# Side-chain preferences of a minibinder against NifX

The binder covers a surface of the Paenibacillus nitrogen fixation protein NifX that runs from an alanine-rich helix, across a neighbouring strand, to a helical segment bearing leucine and tryptophan. Much of this surface is nonpolar, with lysine and arginine side chains among and around the nonpolar groups. The 86-residue binder meets it with two helices, the loop between them and a loop near its C-terminus.

Target sequence: MKIAFTSDDGLTVNAHFGQSLQFAIYKMTRSGAVELLEIRRIPTDSGQDEHGKIAARIAAVEDCALVFLMQIGASAAARVTRKKIMPVKVPGGSSIEGQLRRLQEMLRGTPPLWLAKIFNEEEALEEGEKQNGRAGR

Starting binder sequence: NRREDAEVVYAALKAYMERDDEEDLRDLLRYLLPVVKDERNRAIIEKFVAAEITKEEFAEHSERIFREIAEAVARRGPLSRLLANQ

Modelled complex:
């Protein structure tokens, strides 16, 4: 699964979702293996209103299952939830590594069904893409 | 503040109702059941999770139930998230 961290420094969760300059994108496998995939930077001046600023950030994380953040507005929280993205609020300054370890601990134990289902749905999607001959896209 | 946090949680819970996979909603409510203190709200959640009532029947109570959950989750402080509160 892909996990977004609302992080202007790439090390801590330190930004409001609607104000972030970037997201750190990690991949976690069902076994708990972790890899930093990329840093996704948000353009600083879009000339957008609040709705457009939120839309740009939702687009930046739309392939993620989780987004860790310091703060999010209710409207933005509803919008990411409709896209099957779970917003996870943590204290400002919480380490990304610490959050990844908590998720790894949940996977070692008996993971909640909602967490296991994220991996099951991703596997089903990958199988559909292989059968449709999309493996070289 | 806790009132703003509760509104964020409530808005996310309502958005779960709009999704096309009610098993996601059941899994979430099963996970959140320990924070629910009201006996009527607990009983309704348990029936819905067990598929003993429909999503439509659950929806008749969902605002009251989601308000209790949102306030309970917001009250738990900096770890008050759908994921982190177990």
């Amino acid at each position: 699964m892909k996990i977004a961290f609302t992080s202007d420094d790439g090390l801590t969760v330190n930004a409001h979702f609607g104000q972030s300059l970037q997201f750190a994108i990690y991949k976690m496998t069902r076994s708990g293996a972790v890899e930093l995939l990329e840093i996704r930077r948000i353009p600083t001046d879009s000339g957008q209103d609040e709705h457009g600023k939120i839309a740009a950030r939702i687009a930046a994380v739309e392939d993620c299952a989780l987004v860790f953040l310091m703060q999010i507005g209710a409207s933005a929280a509803a919008r990411v939830t409709r896209k099957k993205i779970m917003p996870v609020k943590v204290p400002g300054g919480s380490s990304i590594e610490g959050q990844l370890r908590r998720l790894q601990e949940m996977l070692r134990g008996t993971p909640p069904l909602w967490l296991a289902k994220i991996f099951n749905e991703e596997e089903a999607l990958e199988e559909g893409e292989k059968q449709n001959g999309r493996a070289g896209r | 503040n806790r009132r703003e946090d509760a509104e964020v949680v409530y808005a996310a819970l309502k958005a779960y109702m709009e999704r096309d996979d009610e098993e996601d909603l059941r899994d979430l409510l099963r996970y959140l059941l320990p924070v629910v203190k009201d006996e009527r709200n607990r009983a309704i959640i348990e029936k819905f999770v067990a598929a003993e009532i429909t999503k439509e029947e659950f929806a008749e109570h969902s605002e009251r139930i989601f308000r209790e959950i949102a306030e309970a989750v917001a009250r738990r402080g900096p770890l008050s998230r759908l994921l982190a509160n177990q």

All structures and outcomes described here are computational predictions, and none has been tested in the laboratory. Each variant is made from the current lead and compared with it, beginning with the starting design.

## Helix 1 and the loops

Y16Q replaces a tyrosine in binder helix 1 that rests against target T81. Predicted affinity falls sharply, and the variant cannot be placed reliably on the target. Glutamine keeps a polar tip but gives up the broad ring, which suggests that the size and shape of tyrosine matter here.

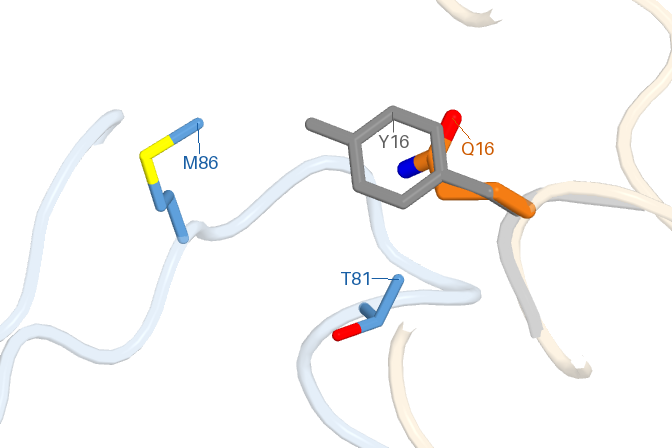
Y16Q overlaid on the earlier pose near target T81 and M86, with the old side chain in gray, the new one in orange and target residues in blue. Dashes in these pictures mark polar contacts in a single prediction; the description keeps to bonds found in a majority of the models.

Near the start of the same helix, binder D5 forms a salt bridge with target K89, and D5F puts an aromatic ring in its place. The substitution is expected to hurt badly. No dependable binding geometry emerges, plausibly because phenylalanine cannot pair with the lysine as a carboxylate does.

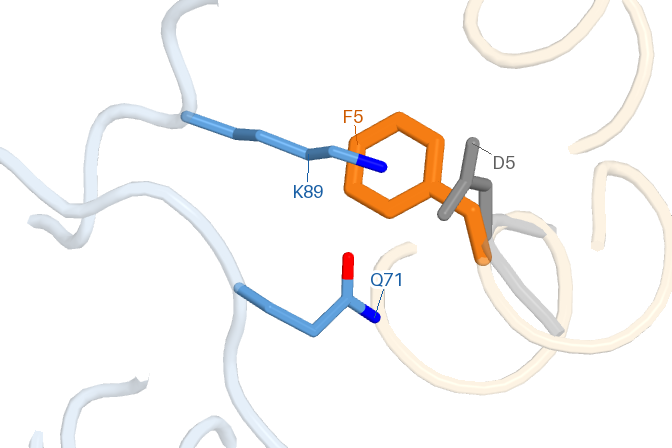
D5F overlaid on the earlier pose, beside target Q71 and K89.

D5L exchanges the same partner of target K89 for leucine, which is smaller than phenylalanine. Again predicted affinity falls steeply, and the binder's position is uncertain. That aromatic and aliphatic side chains fare alike points to the missing charge as a shared cause.

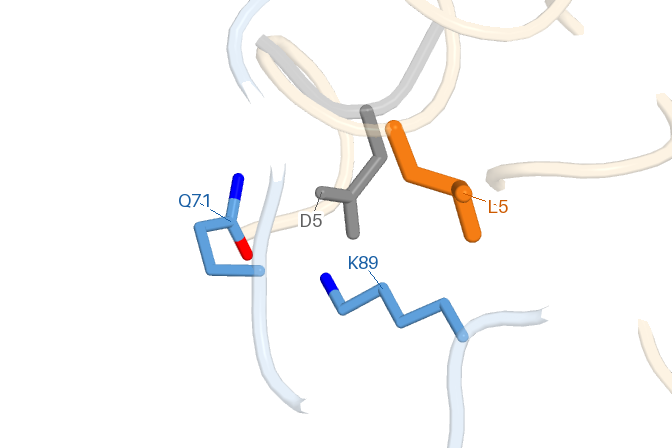
D5L overlaid on the earlier pose, beside target Q71 and K89.

In the binder's C-terminal loop, P78R replaces a proline that only grazes target K89. Predicted affinity is essentially unchanged. The arginine finds no lasting partner, although binder L79 now lies against target K89 and binder S80 forms a backbone-to-backbone hydrogen bond with it. The loop appears able to rearrange without net benefit.

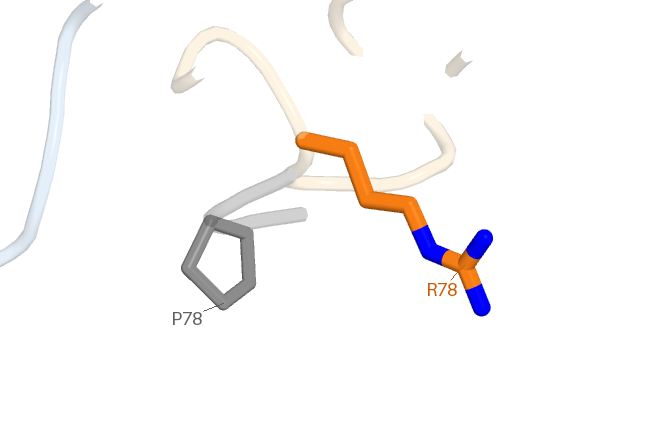
P78R, with the previous binder overlaid on the new pose and no target residue near enough to show.

V8K introduces a long, charged side chain where binder V8 sits against target I72, G73 and A74. A large fall in predicted affinity follows, with no trustworthy model of the complex. This nonpolar patch probably offers nothing to compensate a lysine for the water it would shed.

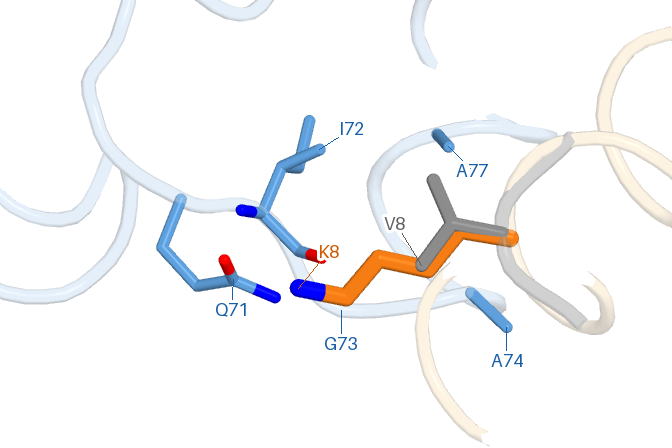
V8K overlaid on the earlier pose, facing target Q71, I72, G73, A74 and A77.

Binder L83, in the C-terminal loop, touches target M106 and W114. Changing it to lysine, L83K, is expected neither to help nor to hurt. The lysine just brushes target M106, binder L82 moves against that methionine, and binder V8 loses touch with target A74. The neighbouring leucine may make up for some of the lost packing.

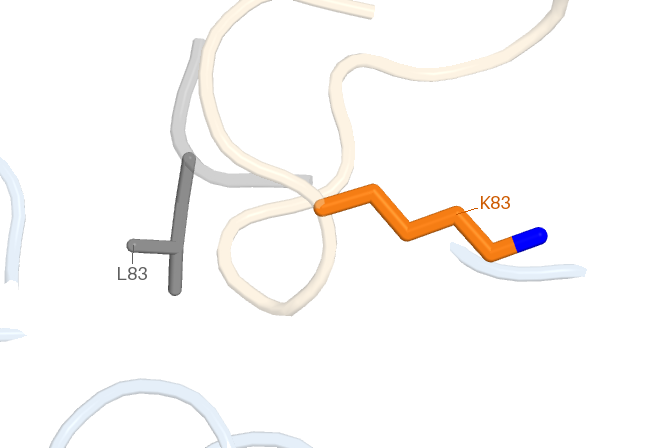
L83K, with the previous binder overlaid on the new pose.

L83R puts arginine in place of the same leucine beside target M106 and W114. Predicted affinity holds steady, even though the arginine makes no consistent contact. Taken together, the two variants suggest that binder L83 contributes little.

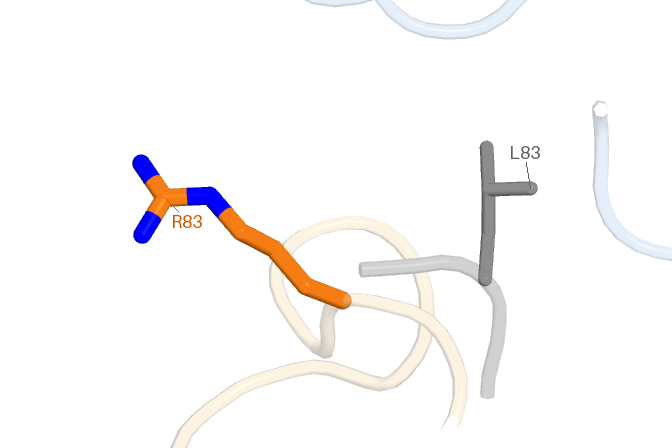
L83R, with the previous binder overlaid on the new pose.

R19E reverses a charge just after helix 1, where binder R19 hydrogen-bonds to the backbone of target T81 and lies along target R82 and K84. This is expected to hurt severely, and the variant has no well-defined placement. Glutamate cannot donate a hydrogen bond to a backbone carbonyl as arginine can, which may account for the loss.

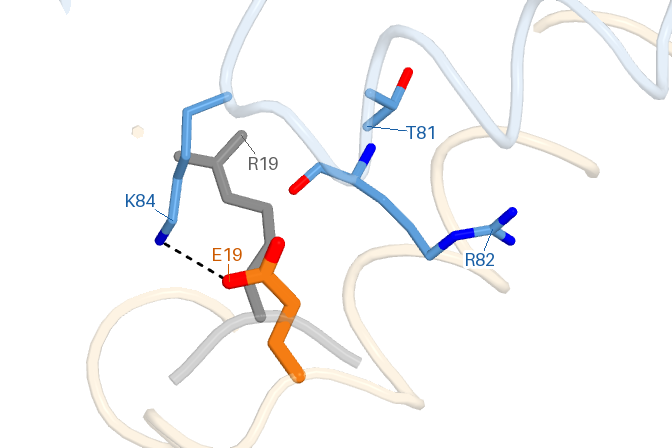
R19E with target T81, R82 and K84.

A15N enlarges a helix 1 alanine that nestles against target A78 and T81. Predicted affinity falls a long way, and the model does not settle on a bound arrangement. The two helices probably approach too closely here to admit a larger, polar amide. The starting design remains the current lead.

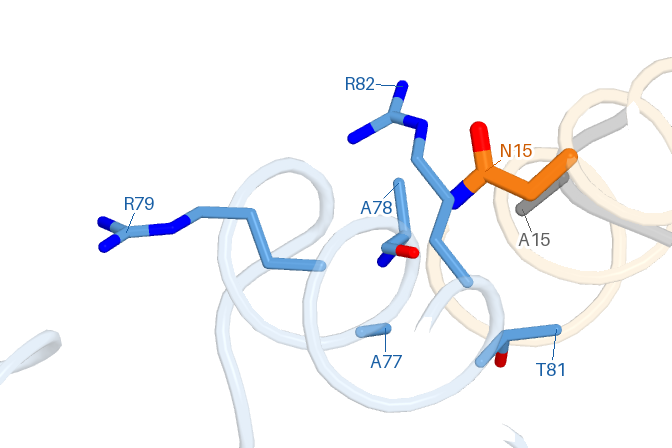
A15N overlaid on the earlier pose, near target A77, A78, T81 and R82.

## Helix 2 and the segment around target W114

Y31D replaces a helix 2 tyrosine that leans on target P112 and W114 with a short acidic residue. Predicted affinity rises, and this variant becomes the current lead. The aspartate touches target P112, L113 and W114 and hydrogen-bonds to the backbone of L113 and W114. Binder R30 also reaches target L113, while binder V8 loses its contact with target A74.

Target L113 and W114 lie at the start of a helix, where backbone NH groups typically lack partners within the helix. A carboxylate can accept hydrogen bonds from such groups and complement the partial positive charge of the helix end. This capping is the likely source of the gain.

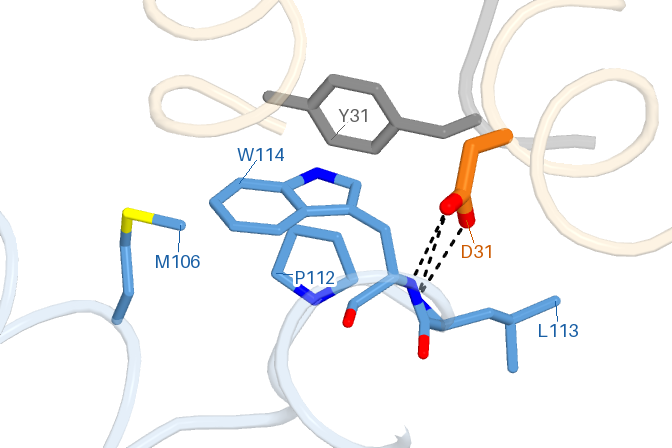
Y31D with target M106, P112, L113 and W114.

## The C-terminal loop and the flank of the target strand

In the current lead, binder P78 rests on target K89, and P78Q makes that position polar and more flexible. There is no appreciable change in predicted affinity. The glutamine holds no steady contact, while binder V8 regains target A74. The proline's contact seems dispensable.

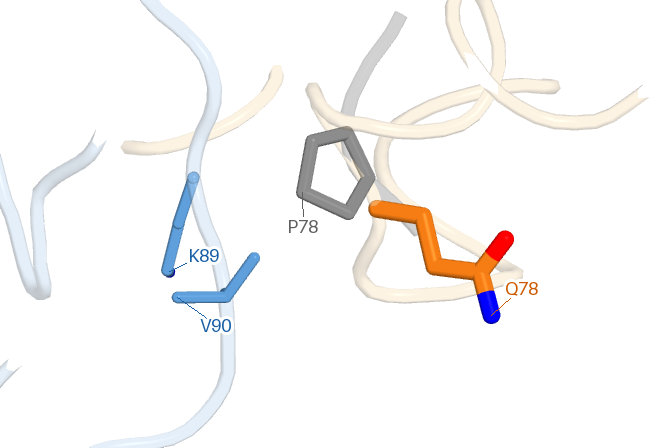
P78Q near target K89 and V90.

P78Y offers target K89 an aromatic ring in place of the same proline. Predicted affinity again stays level, and the tyrosine only skims the lysine. With arginine, glutamine and tyrosine all tolerated, side-chain identity at binder position 78 appears to matter little.

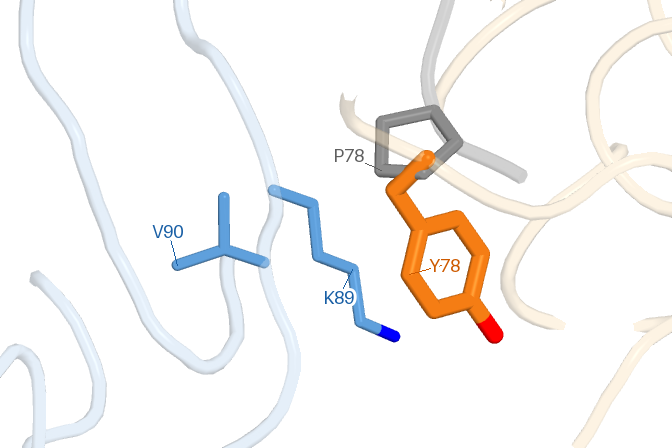
P78Y near target K89 and V90.

Farther along the loop, A84F enlarges a binder alanine that makes glancing contact with target M106. The expected effect is neutral. The phenylalanine does not settle on the target, so its extra nonpolar surface apparently goes unused.

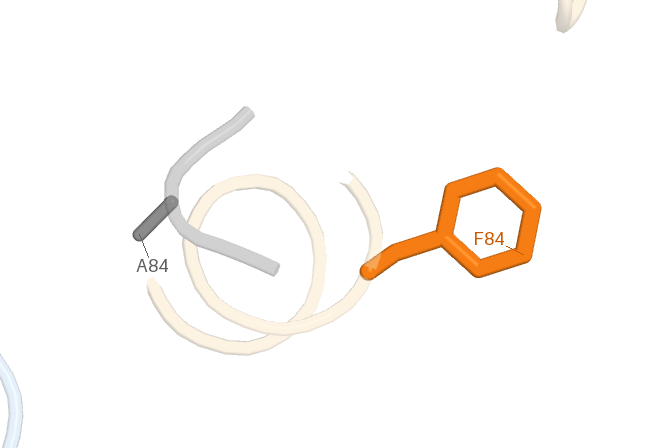
A84F, with the previous binder overlaid on the new pose.

Y16H substitutes a smaller, more polar ring for the helix 1 tyrosine that lies on target T81. Predicted affinity falls heavily, and no reliable complex is obtained even with Y31D present. Since neither histidine nor glutamine serves, the position seems to need the larger, more hydrophobic face of tyrosine.

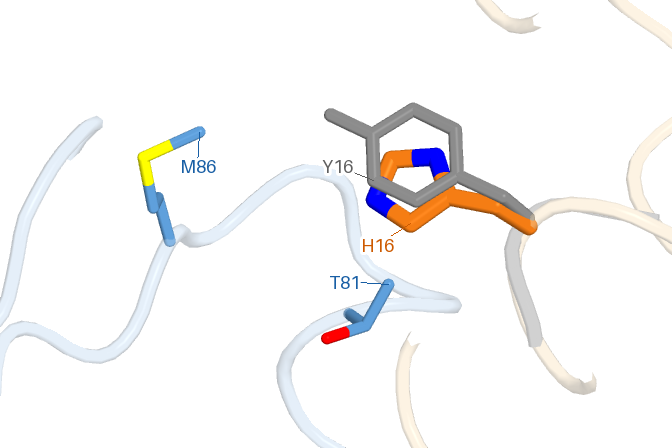
Y16H overlaid on the earlier pose, near target T81 and M86.

R81L removes a positive charge from the C-terminal loop, where binder R81 has only marginal contact with target K89. The substitution is expected to help, and it joins Y31D in the current lead. The new leucine has no persistent contact in this model, but its neighbour, binder L82, now meets target W114. Direct contacts at the substituted position therefore do not explain the gain. The loop may sit more favorably, or may benefit from carrying less positive charge near the target lysine.

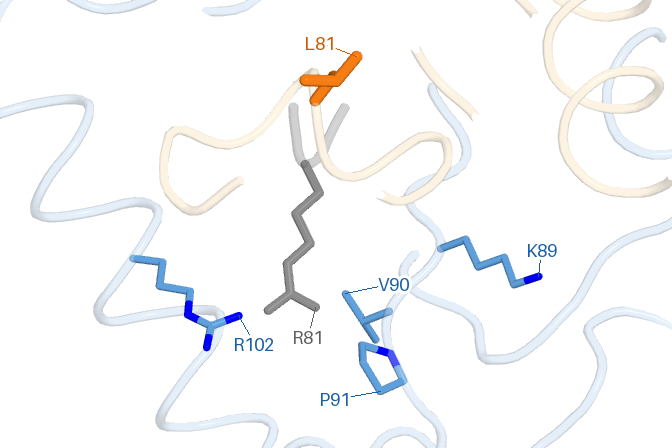
R81L with target K89, V90, P91 and R102.

## The inner face and charged ends of helix 1

A12I places a branched hydrophobic side chain in the middle of helix 1, where binder A12 scarcely reaches target T81. Predicted affinity rises strongly, making Y31D+R81L+A12I the current lead. The isoleucine lies against target P87. Elsewhere, binder Y16 gains contact with target M86, binder D24 with target K117, and binder L28 with target W114.

The charge of binder R19 is no longer close to the like charge of target K84. The salt bridge from binder D27 to target K117 is lost, as is the contact of binder L82 with target M86. Isoleucine probably fills space that alanine leaves empty beside the target strand, allowing both binder helices to seat better.

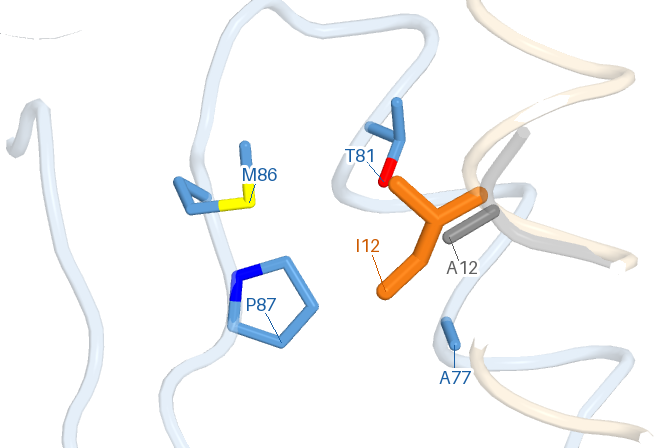
A12I among target A77, T81, M86 and P87.

One helical turn earlier, V8L lengthens the binder valine that contacts target I72. Predicted affinity barely moves, and the current lead keeps valine. Leucine reaches target K89 as well as I72, binder E18 lies against target R82, and the backbones of binder S80 and target K89 form a hydrogen bond. These additions bring no evident advantage. Set beside V8K, the result suggests that the position tolerates a little more bulk if it stays nonpolar.

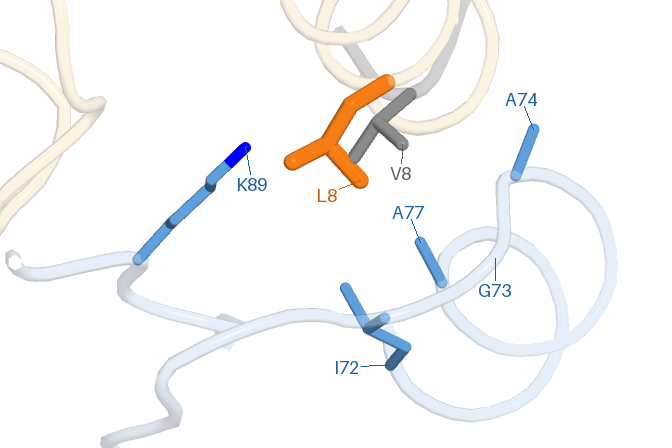
V8L with target I72, G73, A74, A77 and K89.

R19E is now made in the current lead, where binder R19 still hydrogen-bonds to the backbone of target T81 and touches target K84. Predicted affinity falls, though this time the complex can be modelled. The glutamate forms a salt bridge with target K84, but the backbone hydrogen bond is gone. Binder I12 gains contact with target A77, and binder D27 replaces D21 in a salt bridge to target K117. Binder D24 and L28 lose their packing against target K117 and W114, respectively. Both R19E variants fit the inference that arginine helps position the binder through the target backbone, a role that a new ion pair does not fill.

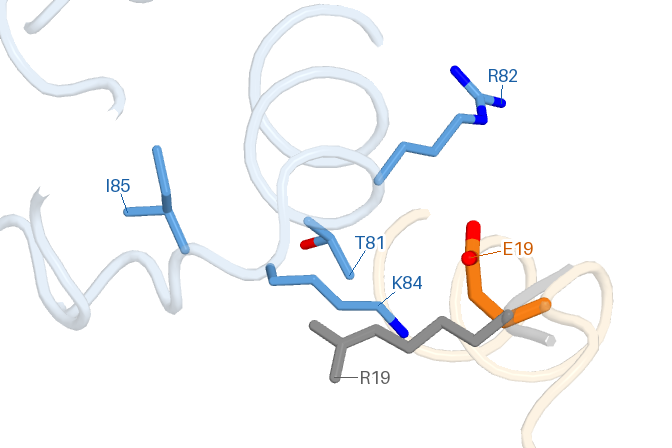
R19E with target T81, R82, K84 and I85.

D5A trims to a methyl group the binder aspartate that both touches target K89 and forms a salt bridge with it. This is expected to hurt, and aspartate is retained. Alanine makes no stable contact. Binder P78 moves against target K89, while binder N85 loses its hydrogen bond to the backbone of target T110. Because alanine adds no bulk, loss of the salt bridge is the simplest explanation common to D5F, D5L and D5A.

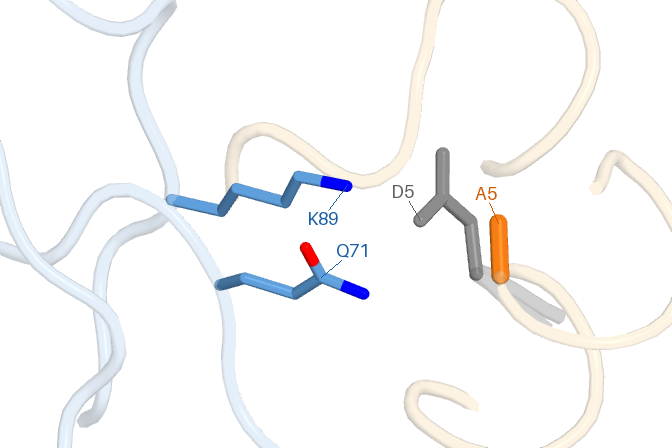
D5A beside target Q71 and K89.

## The whole interface

The best design in the series is Y31D+R81L+A12I. Its predicted affinity is far above that of the starting design, and its interface is modelled with confidence.

Final binder sequence: NRREDAEVVYAILKAYMERDDEEDLRDLLRDLLPVVKDERNRAIIEKFVAAEITKEEFAEHSERIFREIAEAVARRGPLSLLLANQ

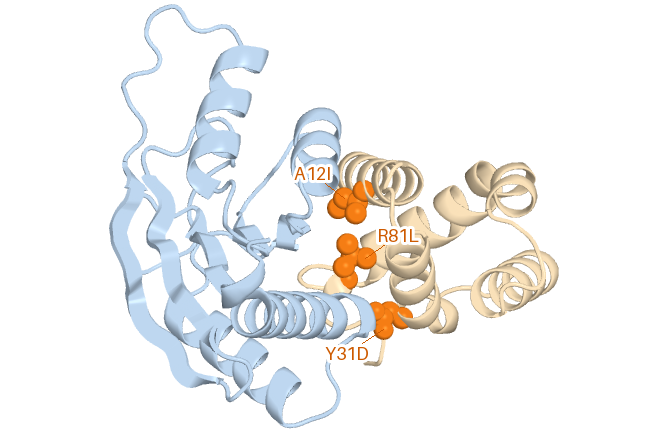
The final complex, with the target in pale blue, the binder in pale orange and the side chains introduced by A12I, Y31D and R81L as orange spheres.

The predictions favor a binder whose first helix presents a closely fitted, largely nonpolar face to NifX. That means valine or leucine at binder position 8 against target I72, isoleucine at 12 reaching target P87, a small alanine at 15 against target A78 and T81, and tyrosine at 16 over target T81 and M86. Polar anchors flank this face, with aspartate at binder position 5 pairing with target K89 and arginine at 19 bonding to the backbone of target T81. On helix 2, aspartate is favored over tyrosine at binder position 31, where it meets the backbone of target L113 and W114.

In the binder's C-terminal loop, leucine is preferred to arginine at position 81. In the final model this leucine touches target M86 and makes a backbone hydrogen bond to target W114, while binder L82 lies among target F68, V88, L103, M106 and W114, although no variant tests L82 itself. Binder positions 78, 83 and 84 accept the substitutions tried without predicted benefit. The changes that the predictions warn against are removing the acid at binder position 5, placing lysine at 8, putting a larger polar residue at 15, shrinking the tyrosine at 16 to a more polar side chain, and reversing the charge at 19.